# Substitutions in a minibinder against a betaproteobacterial nucleotidyltransferase

The target was a nucleotidyltransferase from Betaproteobacteria.

Target sequence: MARQSKHIRFQVAHKAAQMMAEEGISDYAFAKRKAAKFFGLDDGDALPSNEEINDAIKEHQAIFFDEEHEERLKVLRLEALSLMKKLNAFNPHLTGGALDGTAGRYPTLHIQLYADSMKEVEFFLLNHNIAYATRDRKSRTKDPMQDKKNIPVLKLEGSMGPIELLIYHIDDLKINKVKASINETQELIDRN

Starting binder sequence: GPTIAERIMALAEQSDPREEPDRHLAYFRRLAERIPPEEPRRAFLFSVDNLAGSDDPGEAIAAILRHLRPSVEREQARRAAR

Folding the sequences together gives this model.
């Protein structure tokens, strides 16, 4: 009984990690509940801790590395830098897997922009002939944290995958500290 | 180049982990050297140690392979679509 519970808890942790890595889910509670449902379990069962899910995420990252990872990361960062320079007026900052080096083969590139409104960014994109789409209500890559924060998102297509521009108000620069400016992104590229 | 997961699956096509569990475990430890970030590498090695210490390592490896197959197939499909 106890051994069986530990086994199923391990399976739920790895399923949650797989969902977070492959479906873009960032909410542990949501991923945990969805993974538990996959195995026919609910809140009354011994579900994995967030720490156990984090360990499973690290293992998932490990098994999907390949020999081209560093080259792909460099190409992804160069694409980000190029776009950030075009968007310099909005104080762009790189975040996510391209920043911390965990981006997979088909990453979504996340760039934070700071503007008075989303319309200001949209007008800029239109004037520079940069194609974009607004928030996709039926997106298969769901990030409940973005939806909960009600942060506007503009979607572009990049060479390696989708690009999401997260539009923050100009006064909110210090809300997320894990981010890289244009100069810091250049330094990341130059170090490798 | 192939991912760690793809390399793991490729060995299983040529060697049954239920018959040769030690061969698979030794290969997994060599594969860890291909994981540059330290935390993911340690997590992978910890899992390999857990497999080696289980009551039936061959069946444990086979179960991991069954769990991994859908993820590998999705990654391969994503690669082909780009």
């Amino acid at each position: 009984m106890a051994r069986q519970s530990k086994h199923i808890r391990f399976q739920v942790a790895h399923k949650a990690a797989q969902m977070m890595a492959e479906e873009g889910i960032s909410d542990y509670a949501f991923a945990k509940r969805k993974a538990a449902k996959f195995f026919g379990l609910d809140d009354g069962d011994a579900l994995p801790s967030n720490e156990e899910i984090n360990d499973a995420i690290k293992e998932h990252q490990a098994i999907f590395f390949d020999e081209e990872h560093e080259e792909r990361l460099k190409v992804l960062r160069l694409e980000a830098l190029s776009l950030m320079k075009k968007l310099n007026a909005f104080n762009p900052h790189l975040t996510g897997g391209a920043l911390d080096g965990t981006a997979g083969r088909y990453p979504t590139l996340h760039i934070q922009l700071y503007a008075d409104s989303m319309k200001e960014v949209e007008f800029f994109l239109l004037n520079h002939n940069i194609a974009y789409a607004t928030r996709d209500r039926k997106s298969r890559t769901k990030d409940p944290m973005q939806d909960k924060k009600n942060i506007p998102v503009l979607k572009l297509e990049g060479s390696m995958g989708p690009i999401e521009l997260l539009i923050y108000h100009i006064d909110d620069l210090k809300i997320n500290k894990v981010k890289a400016s244009i100069n810091e992104t250049q330094e990341l590229i130059d170090r490798n | 180049g192939p991912t760690i997961a793809e390399r793991i699956m490729a060995l299983a096509e040529q060697s049954d982990p239920r018959e040769e569990p030690d061969r698979h475990l030794a290969y997994f430890r060599r594969l860890a050297e291909r994981i540059p970030p330290e935390e993911p590498r340690r997590a992978f090695l910890f899992s390999v140690d857990n497999l080696a210490g289980s009551d039936d390592p061959g069946e444990a490896i086979a179960a991991i392979l069954r769990h991994l197959r859908p993820s590998v197939e999705r990654e391969q499909a994503r690669r082909a679509a780009r």

All structures, and all verdicts on whether a substitution strengthened, weakened or maintained binding, came from computation rather than measurement.

## Round 1: I35L

I35L ranked worse than the starting design, which remained the current lead. The substitution moved a side-chain branch in a binder loop while keeping its size and hydrophobicity. Neither design could be placed reliably on the target, so contacts offered no explanation.

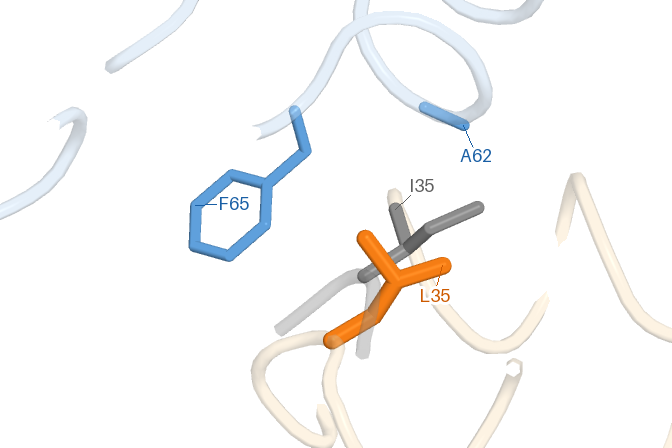
I35L with target Ala62 and Phe65, with the old side chain in gray, the new one in orange and target residues in blue. Only one of the repeated predictions is pictured each time, with dashes for its possible hydrogen bonds; the description keeps to bonds found in a majority of the models.

## Round 2: P2L+E75R

P2L+E75R underperformed the starting design in silico. Leucine replaced a rigid proline in the binder's N-terminal loop, and position 75 in helix 4 went from negative to positive. The binding mode remained uncertain, and neither substitution could be blamed individually.

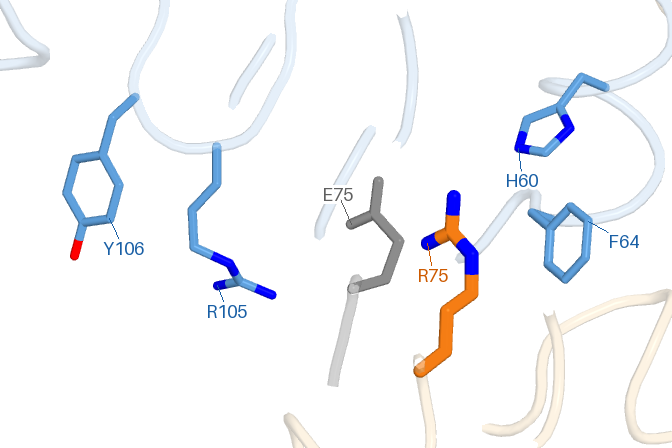
E75R with target His60, Phe64, Arg105 and Tyr106.

## Round 3: R78W

With R78W, computed binding went down. A bulky aromatic ring replaced a flexible, charged side chain in binder helix 4, again without a dependable model of the complex to interpret. The starting design was retained.

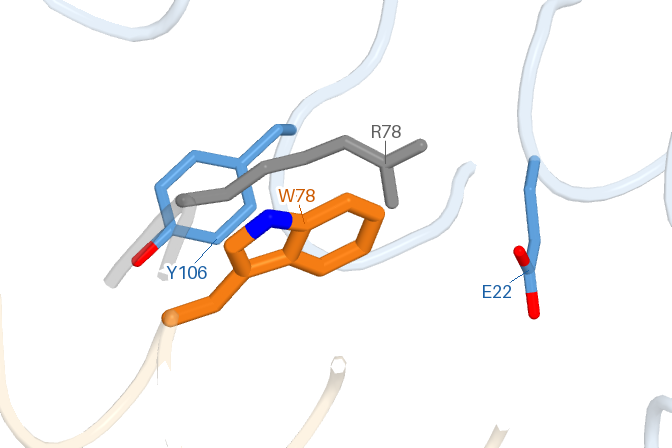
R78W with target Glu22 and Tyr106.

## Round 4: F46R+N50F

F46R+N50F ranked better and became the current lead. The binder now adopted a well-defined position, with both substituted residues of helix 3 at the interface. Arg46 formed a salt bridge with target Asp55, while Phe50 packed against target Lys6 and Phe10.

The pair plausibly matched the helix to the surface opposite, placing a positive charge by a carboxylate and a hydrophobic ring by another ring. Their separate contributions were not resolved in this round.

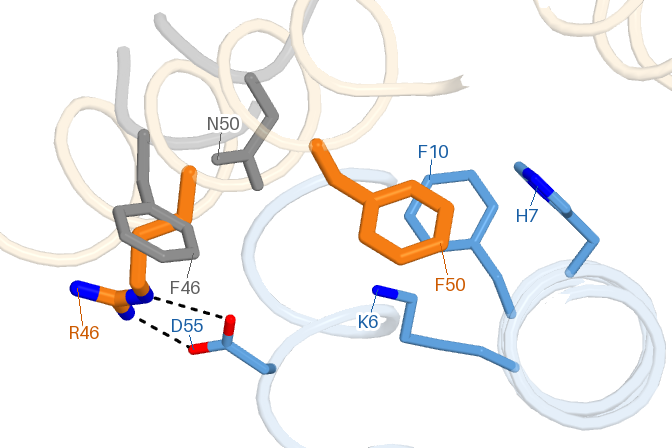
F46R+N50F with target Lys6, His7, Phe10 and Asp55.

## Round 5: F50T+S71F

F50T+S71F was expected to reduce affinity sharply and was discarded. In the current lead, Phe50 rested on target Lys6 and Phe10, while Ser71 in binder helix 4 hydrogen-bonded to target Gln18 and Glu22 and lay against target Phe64. The variant had no reliable placement. Threonine offers far less packing surface than phenylalanine, and a phenyl ring cannot replace serine's hydrogen bonds, so either substitution could have been responsible.

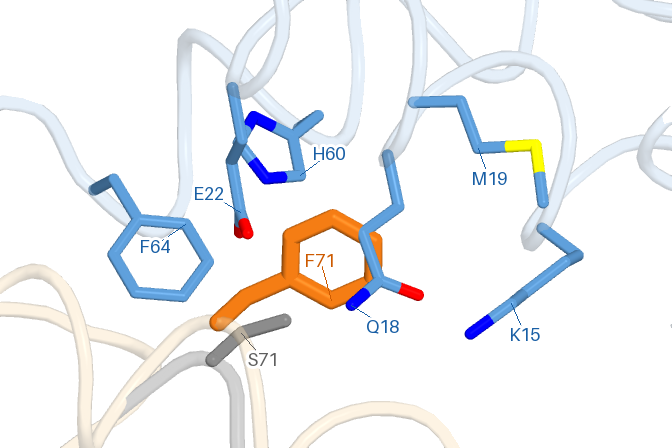
S71F, with the variant superimposed on the earlier design's pose, beside target Lys15, Gln18, Met19, Glu22, His60 and Phe64.

## Round 6: P40G

P40G outperformed the current lead in silico and was carried forward. Pro40, in binder helix 3, had packed against target Ala62, whereas glycine only grazed target Lys58, Glu59 and Ala62. Elsewhere, binder Ser71 lost its hydrogen bond to target Gln18, and binder Arg79 its salt bridge to target Asp66. These losses did not explain the gain, although removing the proline ring may have let the helix settle more comfortably.

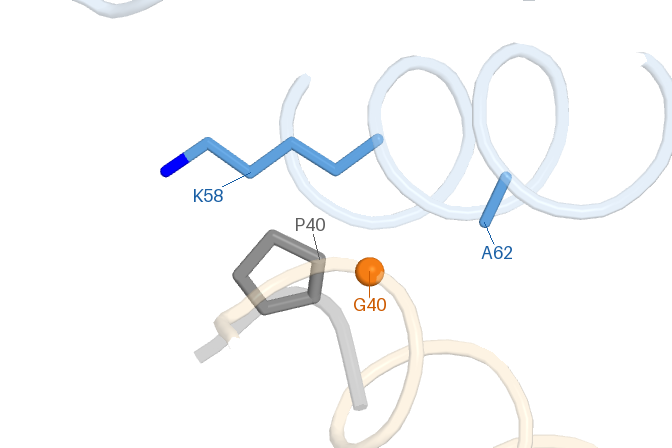
P40G with target Lys58 and Ala62.

## Round 7: G40D+F50A

Computed binding fell steeply with G40D+F50A, and the pair was rejected. The model no longer settled on a trustworthy arrangement. Alanine removed the binder ring that had covered target Lys6 and Phe10, while aspartate added bulk and negative charge where binder Gly40 had skimmed target Lys58, Glu59 and Ala62. Lost packing and repulsion from target Glu59 were both possible causes.

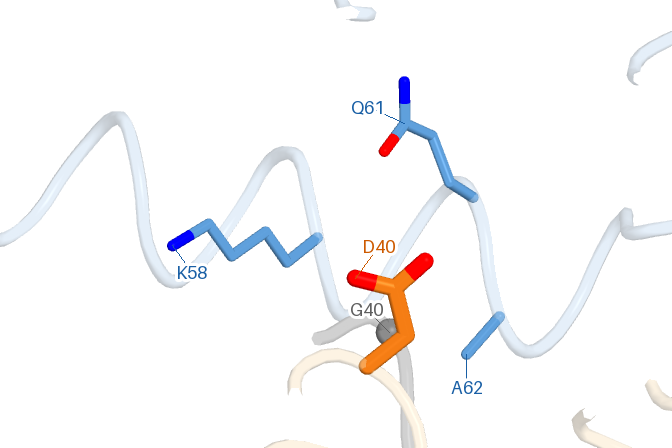
G40D with target Lys58, Gln61 and Ala62.

## Round 8: F50V+L51W

F50V+L51W ranked worse and was not kept. In binder helix 3, Val50 still reached target Phe10 but not Lys6, and Trp51 met target Phe10 as leucine had. The binder shifted: its His67 backbone and Ser71 gained hydrogen bonds to target Gln18, and its Leu68 reached target Ile63. Meanwhile, binder Ile64 and Glu75 stopped packing against target Phe10 and Phe64, respectively. A larger neighbor apparently did not make up for the ring removed from position 50.

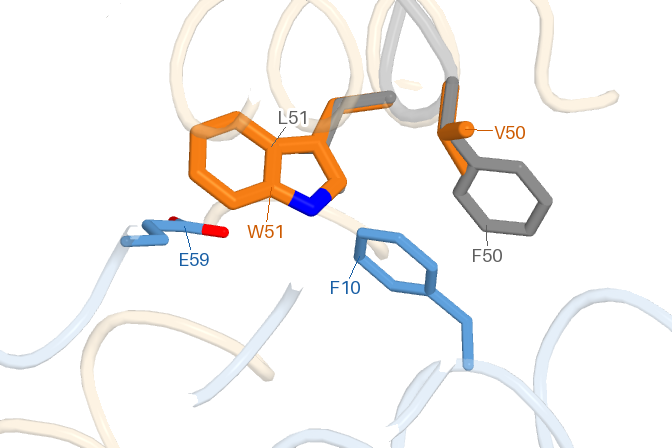
F50V+L51W, with the old binder superimposed on the new pose, beside target Phe10 and Glu59.

## Round 9: E75H

E75H was expected to enhance affinity and joined the current lead. Glu75, in binder helix 4, had packed against target Phe64 and formed a salt bridge with target Arg105. Histidine kept only the packing. The salt bridge therefore seemed dispensable, perhaps because it did not repay the cost of partly removing a carboxylate from water beside a hydrophobic ring.

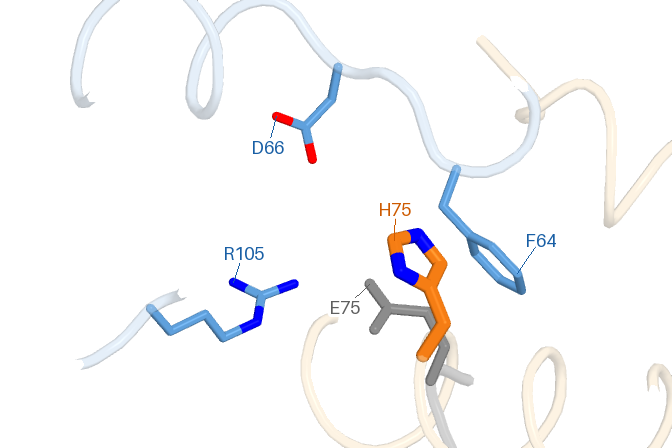
E75H with target Phe64, Asp66 and Arg105.

## Round 10: F50L+R78K

F50L+R78K underperformed in silico and was set aside. Binder Phe50 had by now spanned target Lys6, His7 and Phe10, of which leucine reached only Phe10. Binder Ser47 also lost its hydrogen bond to target His14. In helix 4, Arg78 had only brushed target Glu22, and lysine made no persistent contact. Reduced coverage at position 50 was the likelier cause, though it was not tested alone.

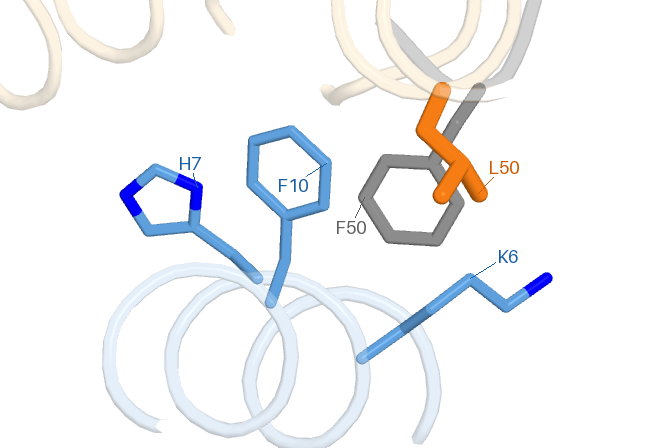
F50L with target Lys6, His7 and Phe10.

## Round 11: S47A

S47A ranked far worse, so serine stayed. Ser47, in binder helix 3, had lain against target Phe10 while hydrogen-bonding to target His14 and Glu59. Alanine touched Phe10 and Glu59 but could not form those bonds. Binder Glu39 also gave up its packing and salt bridge with target Lys58. New packing, of binder Pro36 and Glu39 on target Phe65 and of binder Ala43 on target Lys58, did not compensate.

So large a penalty for removing a hydroxyl suggested that the polar target residues beside Phe10 needed a hydrogen-bonding partner once the binder covered them.

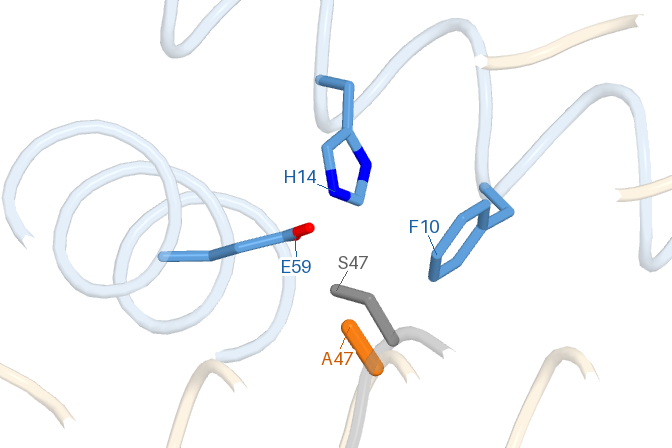
S47A with target Phe10, His14 and Glu59.

## Round 12: I4V

I4V left computed binding about the same, and the current lead stood. Both residues, in binder helix 1, packed against target Ile63 and shared a backbone-to-backbone hydrogen bond with it. That bond involves no side-chain atoms, which probably helped a slightly smaller hydrophobic residue serve equally well.

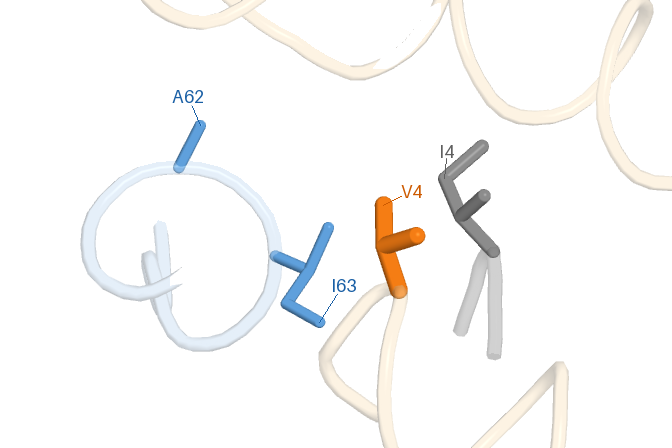
I4V with target Ala62 and Ile63.

## Round 13: I64Y+H75A

Computed binding went up with I64Y+H75A, and both helix 4 substitutions were adopted. Binder Tyr64 preserved isoleucine's packing on target Phe10 and added a hydrogen bond to target Glu59, whereas Ala75 retained only a trace of histidine's contact with target Phe64. Binder His67 moved from target Phe38 and Phe39 to target His14, binder Leu68 met target Ile63, and binder Arg82 gained a salt bridge to target Asp66.

Tyrosine's ring and hydroxyl appeared well suited to this mixed hydrophobic and polar patch, but the gain could be assigned only to the pair.

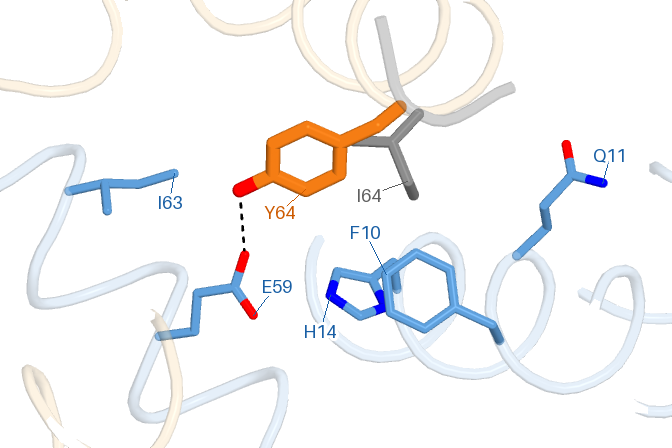
I64Y with target Phe10, Gln11, His14, Glu59 and Ile63.

## Round 14: E39R+F44L

E39R+F44L, both in binder helix 3, was expected to reduce affinity and was dropped. Glu39 had formed a salt bridge with target Lys58; arginine instead paired with target Glu70 and lay against target Phe65. Binder Phe44 had covered target Glu59 and Ile63, but leucine reached only Glu59. Binder Phe28 and Tyr64 picked up contact with Ile63, while binder Ala43 left target Asp55. Either the redirected charge or the smaller side chain could have accounted for the decline.

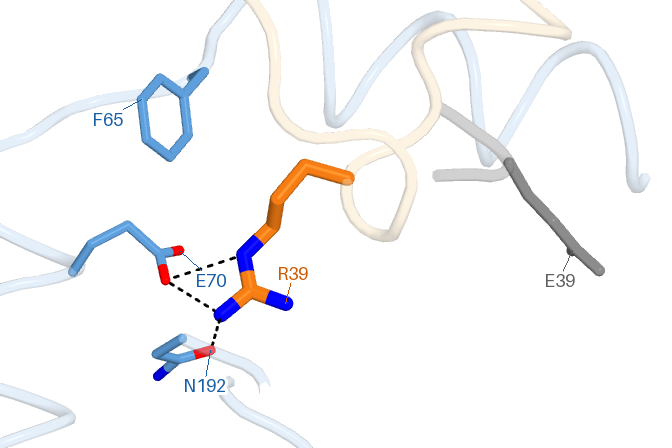
E39R, with the old binder superimposed on the new pose, beside target Phe65, Glu70 and Asn192.

## Round 15: S47F+F50R

S47F+F50R underperformed the current lead by a wide margin in silico. Binder Phe47 pressed against target His14 and Glu59 without serine's hydrogen bonds. Binder Arg50 kept contact with target Phe10 and formed a salt bridge with Glu59, but no longer covered target Lys6 and His7. As with S47A, binder Glu39 left target Lys58 and, along with Pro36, met target Phe65. The new salt bridge apparently could not offset losing both the hydroxyl at 47 and the ring at 50.

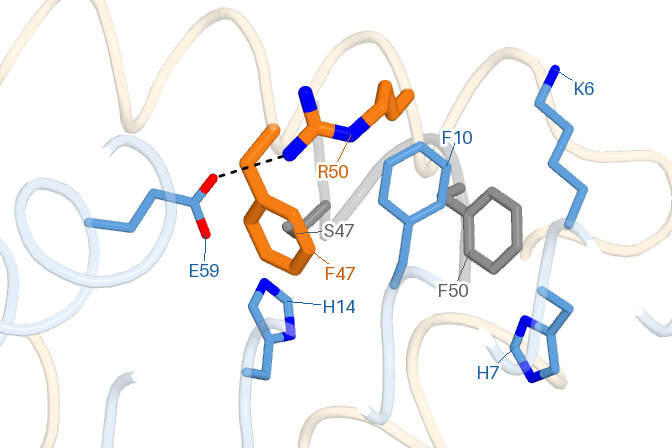
S47F+F50R with target Lys6, His7, Phe10, His14 and Glu59.

## Round 16: F44K+R74H

F44K+R74H ranked worse, leaving the current lead in place. Binder Lys44 maintained packing on target Glu59 and Ile63 and added a salt bridge to Glu59. In helix 4, however, the shorter His74 lost arginine's salt bridge to target Glu22 and found no lasting partner. The links from binder Ser47 to target His14 and from binder Arg82 to target Asp66 also disappeared. These losses, or the cost of placing a charge beside target Ile63, may have outweighed the new ion pair.

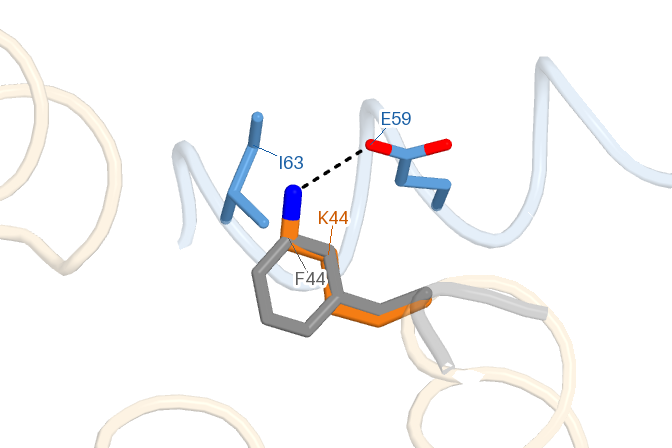
F44K with target Glu59 and Ile63.

## Round 17: R82M

R82M ranked about level with the current lead and was not adopted. At the binder's C-terminus, Arg82 had formed a salt bridge with target Asp66, hydrogen-bonded to target His69 and packed against His69 and Gly104, but it also sat near the positive target Arg72. Methionine instead lay against target Gly104, Tyr106 and Pro107. New packing and relief from repulsion may have balanced the lost polar contacts.

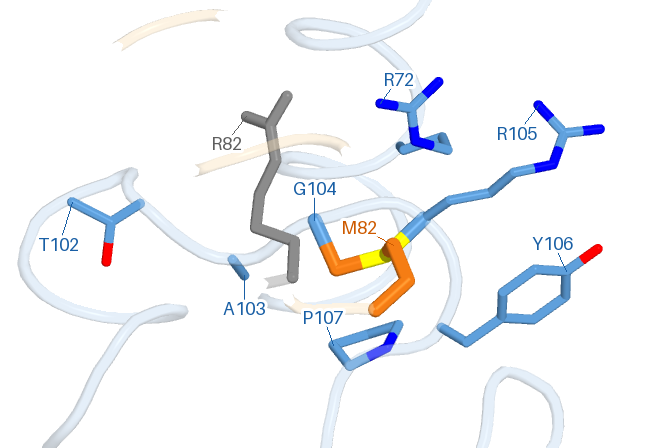
R82M with target Arg72, Thr102, Ala103, Gly104, Arg105, Tyr106 and Pro107.

## Round 18: A60L+R82Y

A60L+R82Y was expected to leave affinity essentially unchanged and was not carried forward. In binder helix 4, Leu60 turned alanine's marginal contact with target His7 into packing. Binder Tyr82 exchanged arginine's contacts for packing on target Gly104 and Arg105. Binder Ser54 also gained a hydrogen bond to target His7, and binder Tyr64 reached target His14. The added contacts brought no net benefit, possibly because they contributed little or because gains and losses canceled.

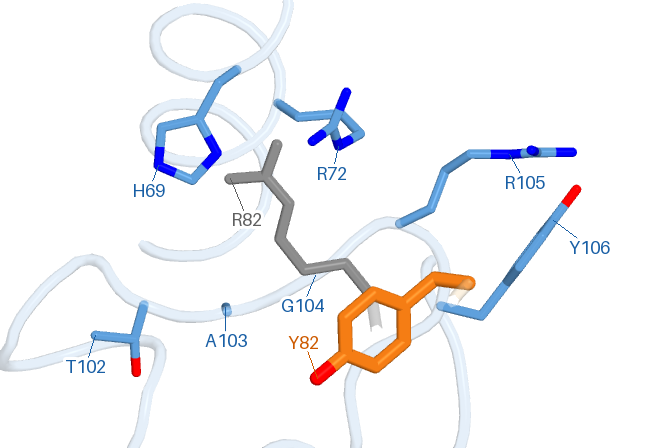
R82Y with target His69, Arg72, Thr102, Ala103, Gly104, Arg105 and Tyr106.

## Final design: P40G+F46R+N50F+I64Y+E75A

The lead from round 13 was the best design overall. It ranked far better than the start and had a confidently predicted interface. Position 75 had reached alanine by way of histidine.

Final binder sequence: GPTIAERIMALAEQSDPREEPDRHLAYFRRLAERIPPEEGRRAFLRSVDFLAGSDDPGEAIAAYLRHLRPSVERAQARRAAR

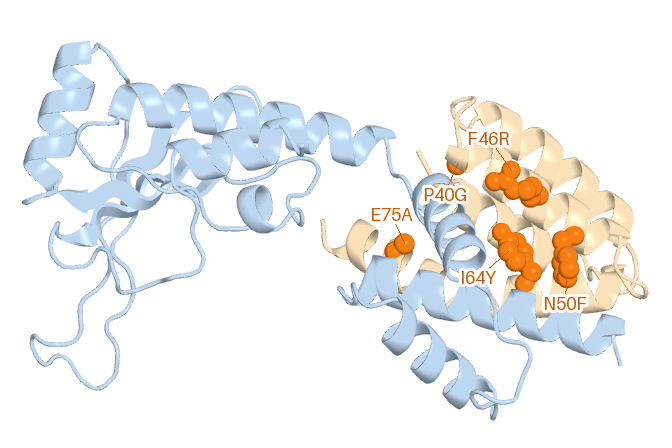
The whole final complex, with the target in pale blue, the binder in pale orange and side chains that differ from the start as orange spheres.

The predictions favored a binder whose helices 3 and 4 covered target Phe10 while satisfying the neighboring His14 and Glu59. This called for a small hydrogen-bonding residue at binder position 47, where serine had the clearest single-substitution support, and a broad aromatic ring at 50. Every variant that replaced Phe50 ranked worse, although each carried a second substitution. Binder Tyr64, adopted as part of a pair, supplied both packing and a hydrogen bond to the same patch.

Around this center, the favored design laid hydrophobic residues (binder Ile4, Ala5, Phe44, Leu68 and Val72) over the patch formed by target Ile63 and Phe64. It also matched charges, pairing binder Glu39, Arg46 and Arg74 with target Lys58, Asp55 and Glu22, respectively, though none of these was tested alone. Glycine was preferred to proline at binder position 40, position 75 needed no acid, and positions 4 and 82 tolerated the alternatives tried.

The predictions argued against removing the hydroxyl at 47 and, less directly, against smaller or charged replacements for the rings at 44 and 50, a bulky residue at 71, and giving up the charge pairs at 39 and 74. New salt bridges and extra packing did not rescue designs that had lost the central contacts.